Side-chain replacements in a nanobody designed against a putative quinol monooxygenase

The target was a putative quinol monooxygenase from Burkholderia vietnamiensis.

Target sequence: MSKQYVVATITADPRHVAAVEDALLSAVPAVRNEDGCEQYELHRHRDASHRFTMIERWRDEHALRAWRSAGIPDASACARR

Starting nanobody, numbered sequentially along the chain: QVQLVESGGGLVQAGGSLRLSCAASGRGFIIIEMGWFRQAPGKERESVAAIRPSGGRTHYADSVKGRFTISRDNSKNTVYLQMNSLKPEDTAVYYCAAHVISFTDDYGYREYWGQGTQVTVSS

Predicted starting complex, target first:
């Protein structure tokens, strides 16, 4: 089974950088406990303080896909406004 | 997917109190800010109160300062709006809203809304 590697860039609204960082940091322990999560590390960009990189390794495609499919947003929720 | 469920609305006499609740459920998201909006008939939706889980910072519309208090349960993704000294002009549908980061949407910012709960303040 091939390991799955993910490198994701998160760009925070400059007005909310601290809130975004705190939220991402608070999620790290929980994600590390997900089935098949082998690495989950938050990195802050040195020269772009409102950008973060999440570095992930998952045991296999099934584990990553199961995690990613659990919370697909419902686009119609915004139409109620 | 994130689901927001409001409760606590109803009919109350002027000068009375109500407490609204909003629970966020689901997985694969982190809440950046939660809050309450309201919309009276014939008016635009307006922000009422908001709270950031990080740091506990709050914000209130001028029309409700001193009367309404937003709070958060530290152990849950639940916010409350304590509404005291209610006035007929507070009559509206109250909506819970949340701004989140969705892990399953490549850490995108998303905005979710509840279905709304009616608050009616009689004179």
């Amino acid at each position: 089974m091939s390991k799955q590697y993910v490198v994701a860039t998160i760009t925070a609204d400059p007005r909310h950088v601290a809130a975004v960082e705190d939220a991402l940091l608070s999620a790290v322990p929980a994600v590390r406990n997900e089935d098949g999560c082998e690495q989950y590390e938050l990195h802050r960009h040195r020269d772009a303080s409102h950008r973060f990189t999440m570095i992930e390794r998952w045991r296999d495609e099934h584990a990553l896909r199961a995690w990613r499919s659990a919370g697909i947003p419902d686009a119609s929720a915004c139409a109620r406004r | 997917q994130v689901q927001l469920v409001e409760s606590g609305g109803g009919l109350v006499q002027a000068g009375g109190s109500l407490r609204l609740s909003c629970a966020a459920s689901g997985r694969g998201f982190i809440i950046i800010e939660m809050g309450w909006f309201r919309q009276a008939p014939g008016k635009e939706r307006e922000s009422v109160a908001a709270i950031r889980p990080s740091g506990g910072r709050t914000h209130y519309a001028d029309s409700v300062k001193g009367r309404f208090t937003i709070s958060r349960d530290n152990s849950k993704n639940t916010v409350y709006l304590q509404m005291n000294s209610l006035k007929p002009e507070d009559t509206a549908v109250y909506y819970c809203a949340a701004h989140v980061i969705s892990f399953t949407d490549d850490y995108g910012y998303r905005e979710y809304w509840g279905q709304g709960t009616q608050v009616t303040v009689s004179s």

Every structure and outcome described here was computed, and no affinity was measured.

The first variant combined R27Y in CDR1 with S102N and Y107R in CDR3, and its predicted binding outcome, relative to the starting design, was a loss. No reliable pose emerged. Binder R27 had formed a salt bridge with target E34, while S102 had no steady contact. Binder Y107 had packed against A8, I10 and M54 on the target's strands and hydrogen-bonded to Y40 and E56. A flexible, charged arginine may suit that largely nonpolar surface poorly, although the loss of the charge at position 27 could also have mattered.

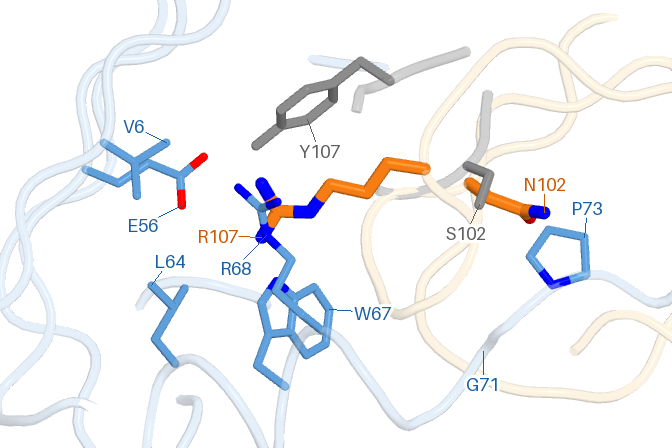
Y107R and S102N laid onto the earlier design's pose near target E56, W67 and R68, with old side chains gray, new ones orange and target residues blue. Throughout, dashed lines are the polar contacts of just the one model drawn; the text goes by what most predictions agree on, which may be fewer bonds.

With I30S, Y107N and E111T, the modelled association seemed to deteriorate, and the nanobody could not be placed with confidence. Binder I30 had rested on the target's helical A23, L24 and A27, whereas E111 had no regular partner. Asparagine can form hydrogen bonds but is much shorter than tyrosine, so it probably could not both cover the strands and reach target Y40 and E56.

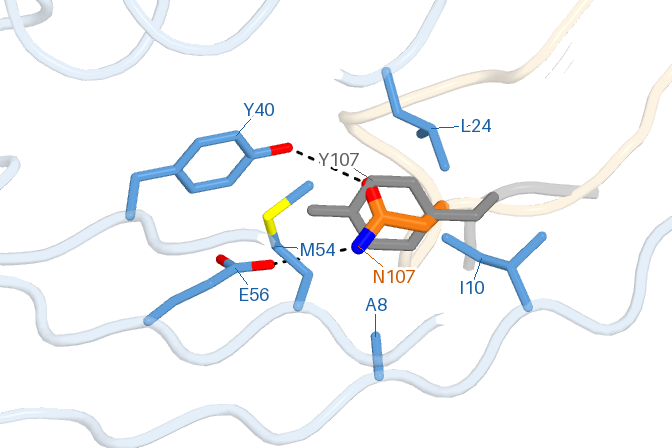
Y107N beside target A8, I10, Y40, M54 and E56.

Computationally, the binder carrying I101W, Y109V and R110V bound very unfavorably compared with the starting design, and its position was uncertain. Binder I101 had packed on target V20 and L24, where tryptophan may be too bulky. Binder Y109 had lain against target A12 and V20 and hydrogen-bonded to the backbone of D13, which a valine side chain cannot do. Binder R110 had made no lasting contact.

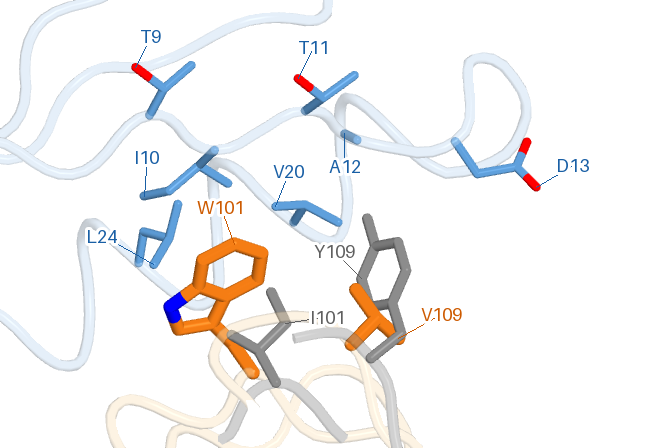
I101W and Y109V near target A12, D13, V20 and L24.

For S102T and R110L in CDR3, the predicted outcome was a loss, again without a dependable pose. Neither original residue had touched the target consistently, so the contacts did not explain the result.

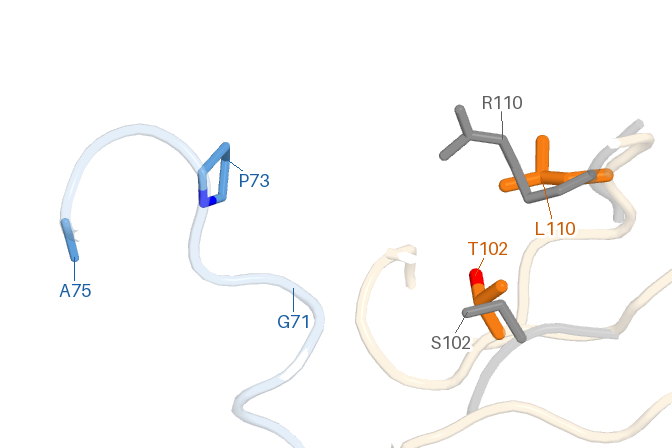
S102T and R110L with target G71, P73 and A75.

With I101W, Y107L and R110I, the computed association deteriorated sharply, leaving no trustworthy pose. Leucine kept position 107 hydrophobic but offered neither a flat ring nor a hydroxyl for target Y40 and E56. Tryptophan at 101 and a nonpolar residue at 110 had both appeared in an earlier large loss, so the leucine could not be singled out.

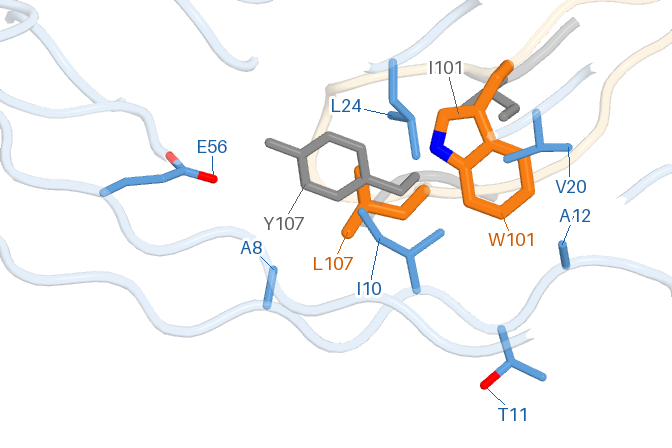
Y107L and I101W near target A8, I10, V20, L24 and E56.

The binder carrying I31T and I32V in CDR1 and D106N in CDR3 was predicted to bind more favorably than the starting design. Binder V32 packed on target A19 as well as V20, where isoleucine had covered only V20, while T31 and N106 merely grazed the target. The pose shifted, costing binder R27 its salt bridge with target E34 and binder Q1 its packing on target G71. A closer fit to the helix may have outweighed these losses, though no single replacement could be credited. This became the best design so far, and all three replacements were carried forward.

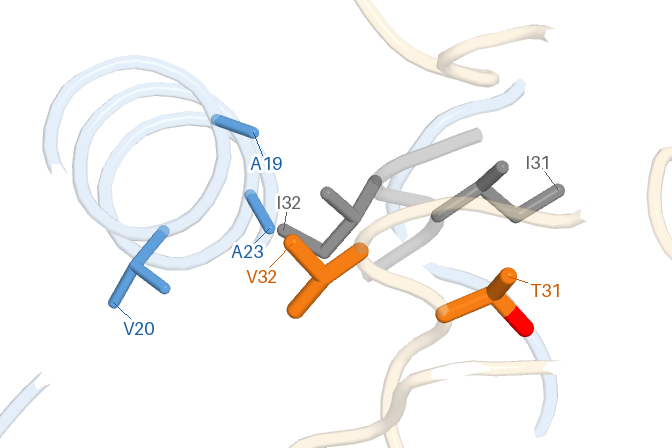
I32V and I31T beside target A19, V20 and A23.

For V32I and I101L, the predicted outcome against the best design so far was a loss. In a shifted pose, binder I32 kept target A19 but lost V20, and L101 packed on target L24 as isoleucine had. A new salt bridge between binder R52 and target D22 apparently did not compensate. Leucine and isoleucine are equal in size but branch differently, and that difference may have altered how the loops met the helix.

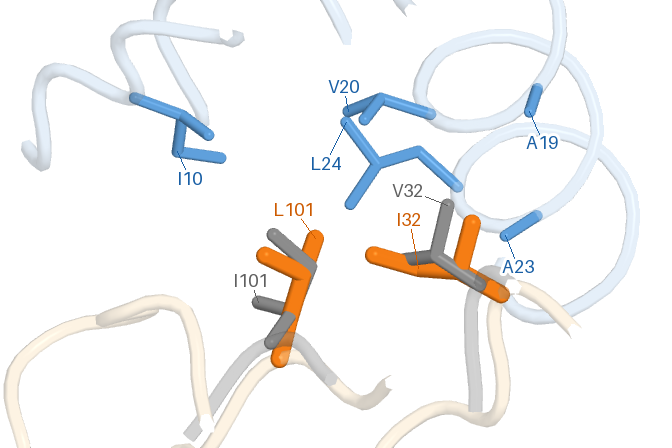
V32I and I101L near target A19, V20, A23 and L24.

With R27H and F29L in CDR1, the modelled association seemed to weaken. Packing by binder residue 27 moved from target A70 to S69, and L29 settled against target I72, which phenylalanine had only brushed. The salt bridge to target E34 was already absent from the best design so far, and these small changes offered no clear explanation.

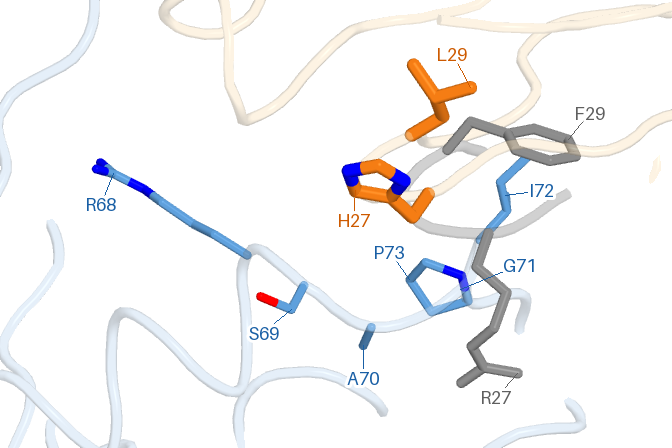
R27H and F29L near target S69, A70, I72 and P73.

Computationally, the binder carrying G28S, Y107D and Y109L bound far less favorably than the best design so far and adopted no convincing pose. Binder G28 had lain lightly against target A70, G71 and I72, and Y109 had packed on target V20. Aspartate at 107 removed the ring from the strands and would have brought a negative charge toward target E56, a plausible source of repulsion.

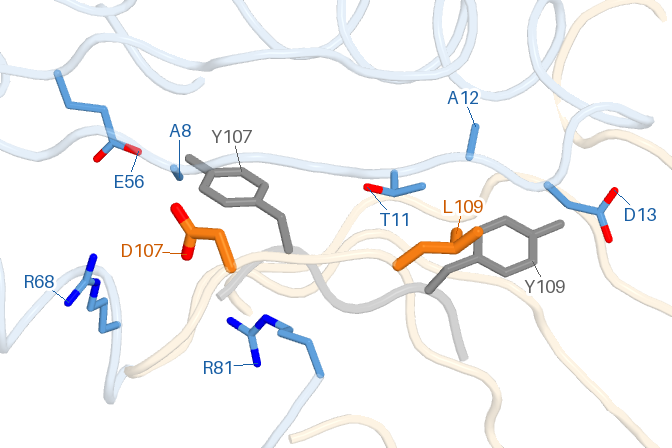
Y107D and Y109L near target A8, T11, A12 and E56.

For F29Y, I30G and V32I, all in CDR1, the predicted outcome was a gain. Binder Y29 had no steady contact, and G30 gave up the isoleucine's packing on target A23 and A27. The pose shifted, and binder I32 now covered target H16, A19 and V20. Binder R27 regained its salt bridge with target E34, and S54 in CDR2 packed on target A19 and hydrogen-bonded to D22, although binder F103 left target W67. Since V32I had also featured in a loss, its value seemed to depend on the accompanying replacements, with glycine perhaps letting the loop reseat. This variant became the best design so far.

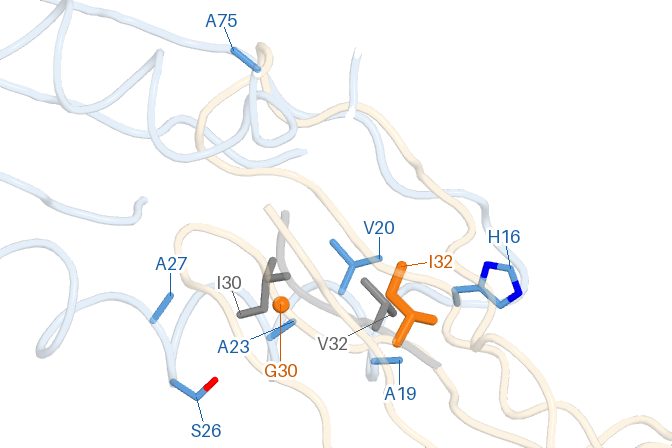
V32I and I30G near target H16, A19, V20, A23 and A27.

With S54A and Y107F, the modelled association seemed to hold. Each replacement removed a hydroxyl, eliminating the hydrogen bonds from binder position 54 to target D22 and from 107 to target Y40 and E56. Binder F107 nevertheless kept the packing on target A8, I10, L24 and M54. Binder I101 also gained contact with target L24, and F103 with target V31 and Y40. The ring therefore appeared more important than its hydroxyl, although the added packing may have masked a cost. Neither replacement was retained.

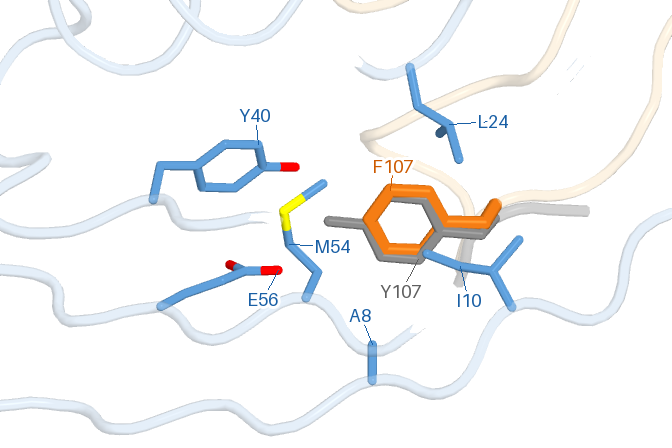
Y107F beside target A8, I10, L24, Y40, M54 and E56.

The binder carrying N106D and G108T was computed to bind more favorably than the best design so far and took its place. The restored binder D106 only skimmed target A8, as asparagine had, and T108 had no steady contact. The contacts thus left the gain unexplained. Threonine allows fewer backbone conformations than glycine and might have steadied CDR3 between its two contacting tyrosines, but it was not tested alone.

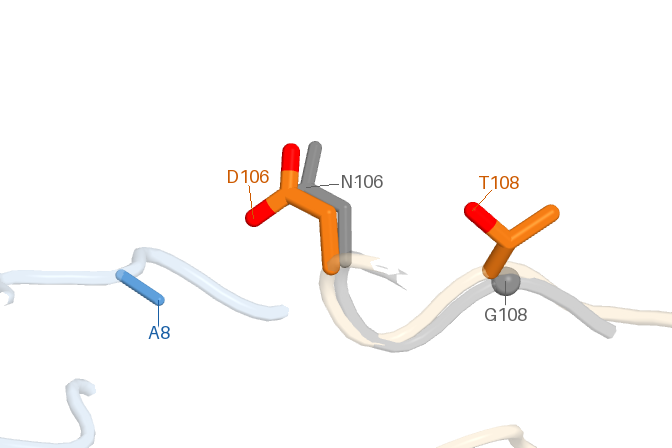
N106D and G108T with target A8.

For S54H, H99R and Y109D, the predicted outcome was a loss. Binder H54 still touched target D22 but lost the serine's hydrogen bond and its packing on A19. Binder R99 gave up a faint contact with target H16, from which binder I32 also withdrew. Binder Y109 had packed on target V20 and hydrogen-bonded to the backbone of T11, and aspartate did neither. Because position 54 had lost its hydrogen bond before without an overall penalty, the missing tyrosine was a likelier cause.

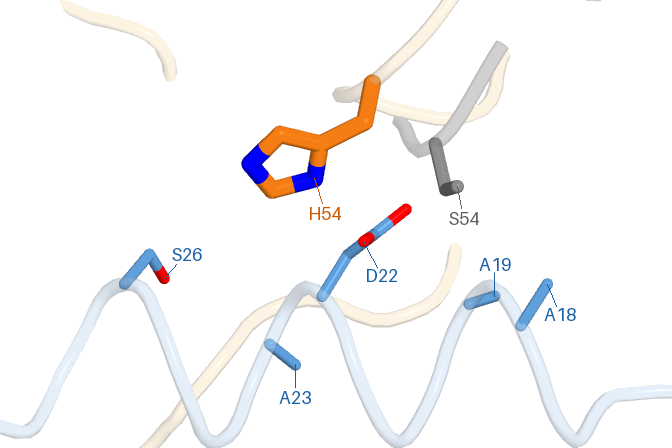
S54H near target A18, A19, D22 and A23.

With R27N, T104I and Y107K, the modelled association deteriorated markedly, and no credible pose remained. Neutral asparagine could not maintain the salt bridge to target E34, and isoleucine replaced a small polar residue that had packed on the target's helical W67 and R68. Lysine at 107 might in principle pair with target E56, but its narrow chain would be a poor substitute for a ring across the nonpolar strand residues.

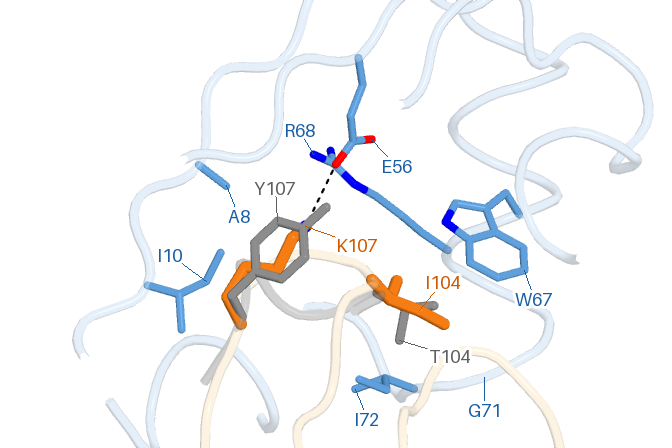
Y107K and T104I near target A8, I10, E56, W67 and R68.

Computationally, the binder carrying R52W and T104P bound much less favorably than the best design so far. Binder position 52 in CDR2 touched the target only lightly with either side chain. In a shifted pose, binder P104 kept target R68 but exchanged W67 for G71. Proline restricts the backbone and lacks an amide hydrogen, so it may have distorted CDR3, though the bulky tryptophan could also have contributed.

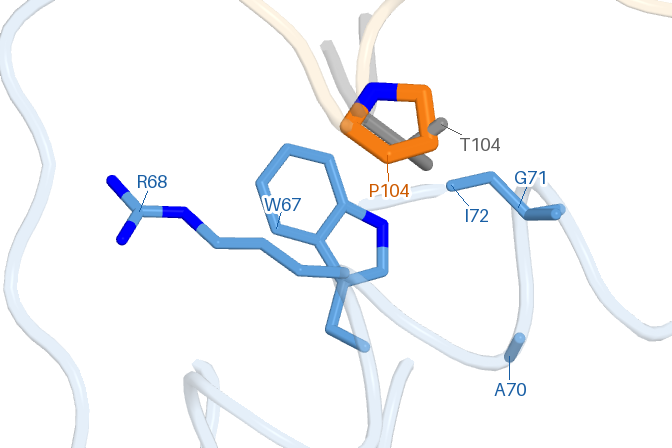
T104P near target W67, R68 and G71.

For G28N, Y107F and Y109L, the predicted outcome was a large loss. Binder F107 again preserved the ring's packing without its hydrogen bonds, but L109 lost both target T11 and V20. Binder N28 packed on target W67 and A70, while binder Q1 lost its backbone hydrogen bond to target G71 and binder I32 left target H16. As Y107F had been tolerated in an earlier variant, suspicion fell mainly on positions 28 and 109.

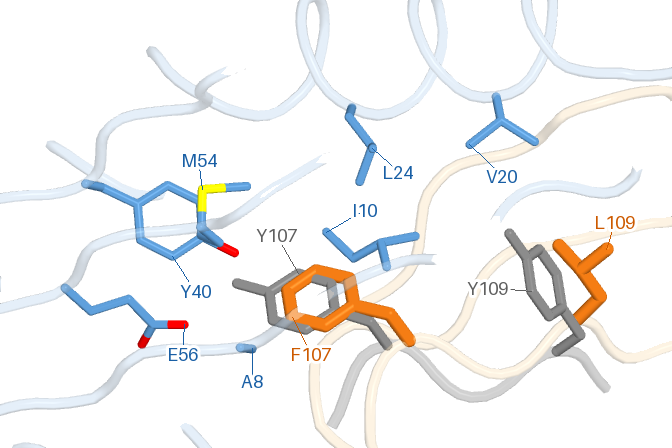
Y107F and Y109L near target A8, I10, V20, L24 and M54.

With G28S, R52A and Y109Q, the computed association seemed to deteriorate greatly. Binder S28 only brushed target A70 and G71, and A52 lost the arginine's slight contacts with target R15 and A19. Binder Q109 lay loosely near target T11 and A12, with neither the backbone hydrogen bond nor the packing on V20. A polar group without the tyrosine's rigid ring appeared insufficient here, although losing the flexibility of glycine at 28 may also have hurt.

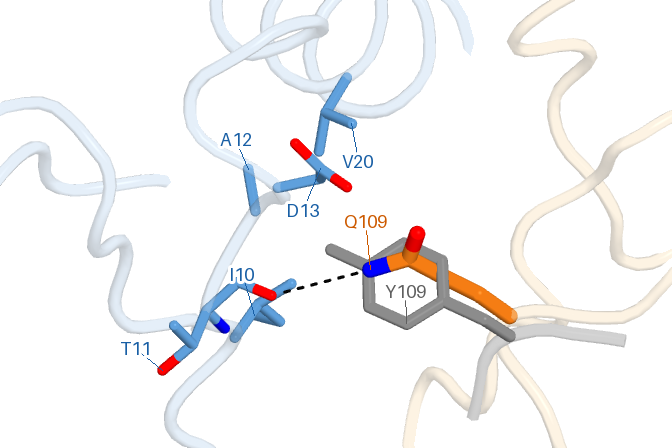
Y109Q near target T11, A12 and V20.

The binder carrying T104I and Y107H was predicted to bind far less favorably than the best design so far. Binder I104 kept target W67 and R68 and added G71. Binder H107 retained much of the strand packing and the hydrogen bond to target Y40, but lost L24 and the bond to E56. The binder's acidic D106 also came close to target E56. A smaller, more polar ring and this pairing of like charges could account for the loss, though a cost from isoleucine could not be excluded.

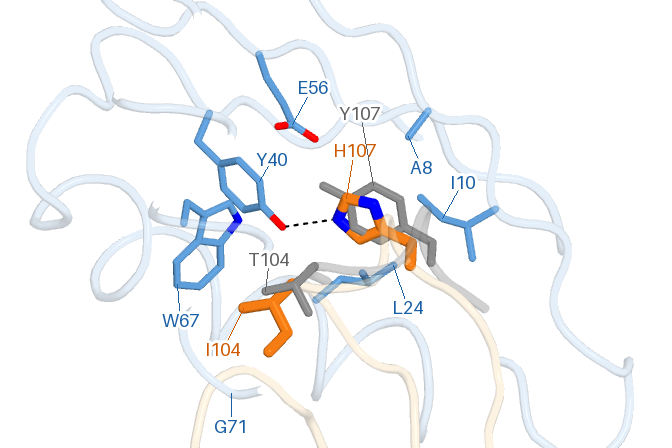
Y107H and T104I near target I10, L24, Y40, E56 and W67.

The best design overall was the variant that introduced N106D and G108T. It differed from the start by F29Y, I30G, I31T and G108T, since positions 32 and 106 had returned to their original residues. Its predicted binding was far better than that of the starting design, and its interface was modelled with confidence.

Final nanobody: QVQLVESGGGLVQAGGSLRLSCAASGRGYGTIEMGWFRQAPGKERESVAAIRPSGGRTHYADSVKGRFTISRDNSKNTVYLQMNSLKPEDTAVYYCAAHVISFTDDYTYREYWGQGTQVTVSS

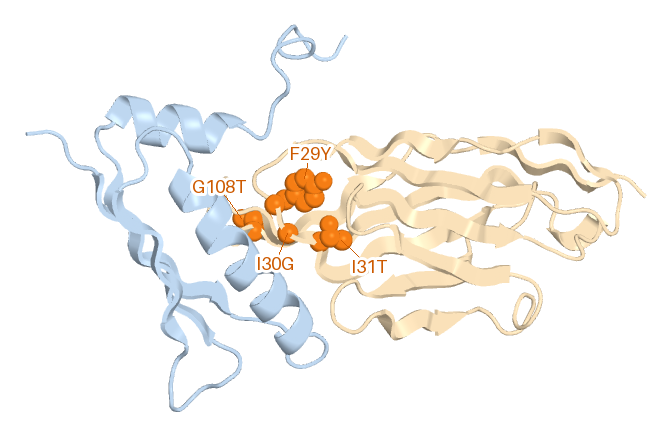
The final complex, with the target pale blue, the binder pale orange and side chains that differ from the start as orange spheres.

Taken together, the predictions favored a six-membered aromatic ring at binder position 107, covering target A8, I10, L24 and M54. Tyrosine added hydrogen bonds to target Y40 and E56, but phenylalanine was tolerated in one variant. They also favored tyrosine at 109, spanning target V20 and the T11 backbone, a branched hydrophobic residue at 32 against target V20, and threonine at 104 against target W67 and R68. Binder F103, on target L24 and A27, and Q1, bonded to the backbone of target G71, were never varied. The polar links from binder R27 to target E34 and from binder S54 to target D22 were present in the final design, but each could be lost without an overall predicted penalty. The replacements that survived all lay at positions with little direct contact, which suggested that they helped by positioning the loops.

The predictions disfavored charged, aliphatic or small polar residues at binder position 107, any tested substitute for Y109, tryptophan at 101, isoleucine or proline at 104, a side chain in place of G28, and probably negative charge near target E56. Because every variant carried several replacements, these preferences remained inferences from combinations.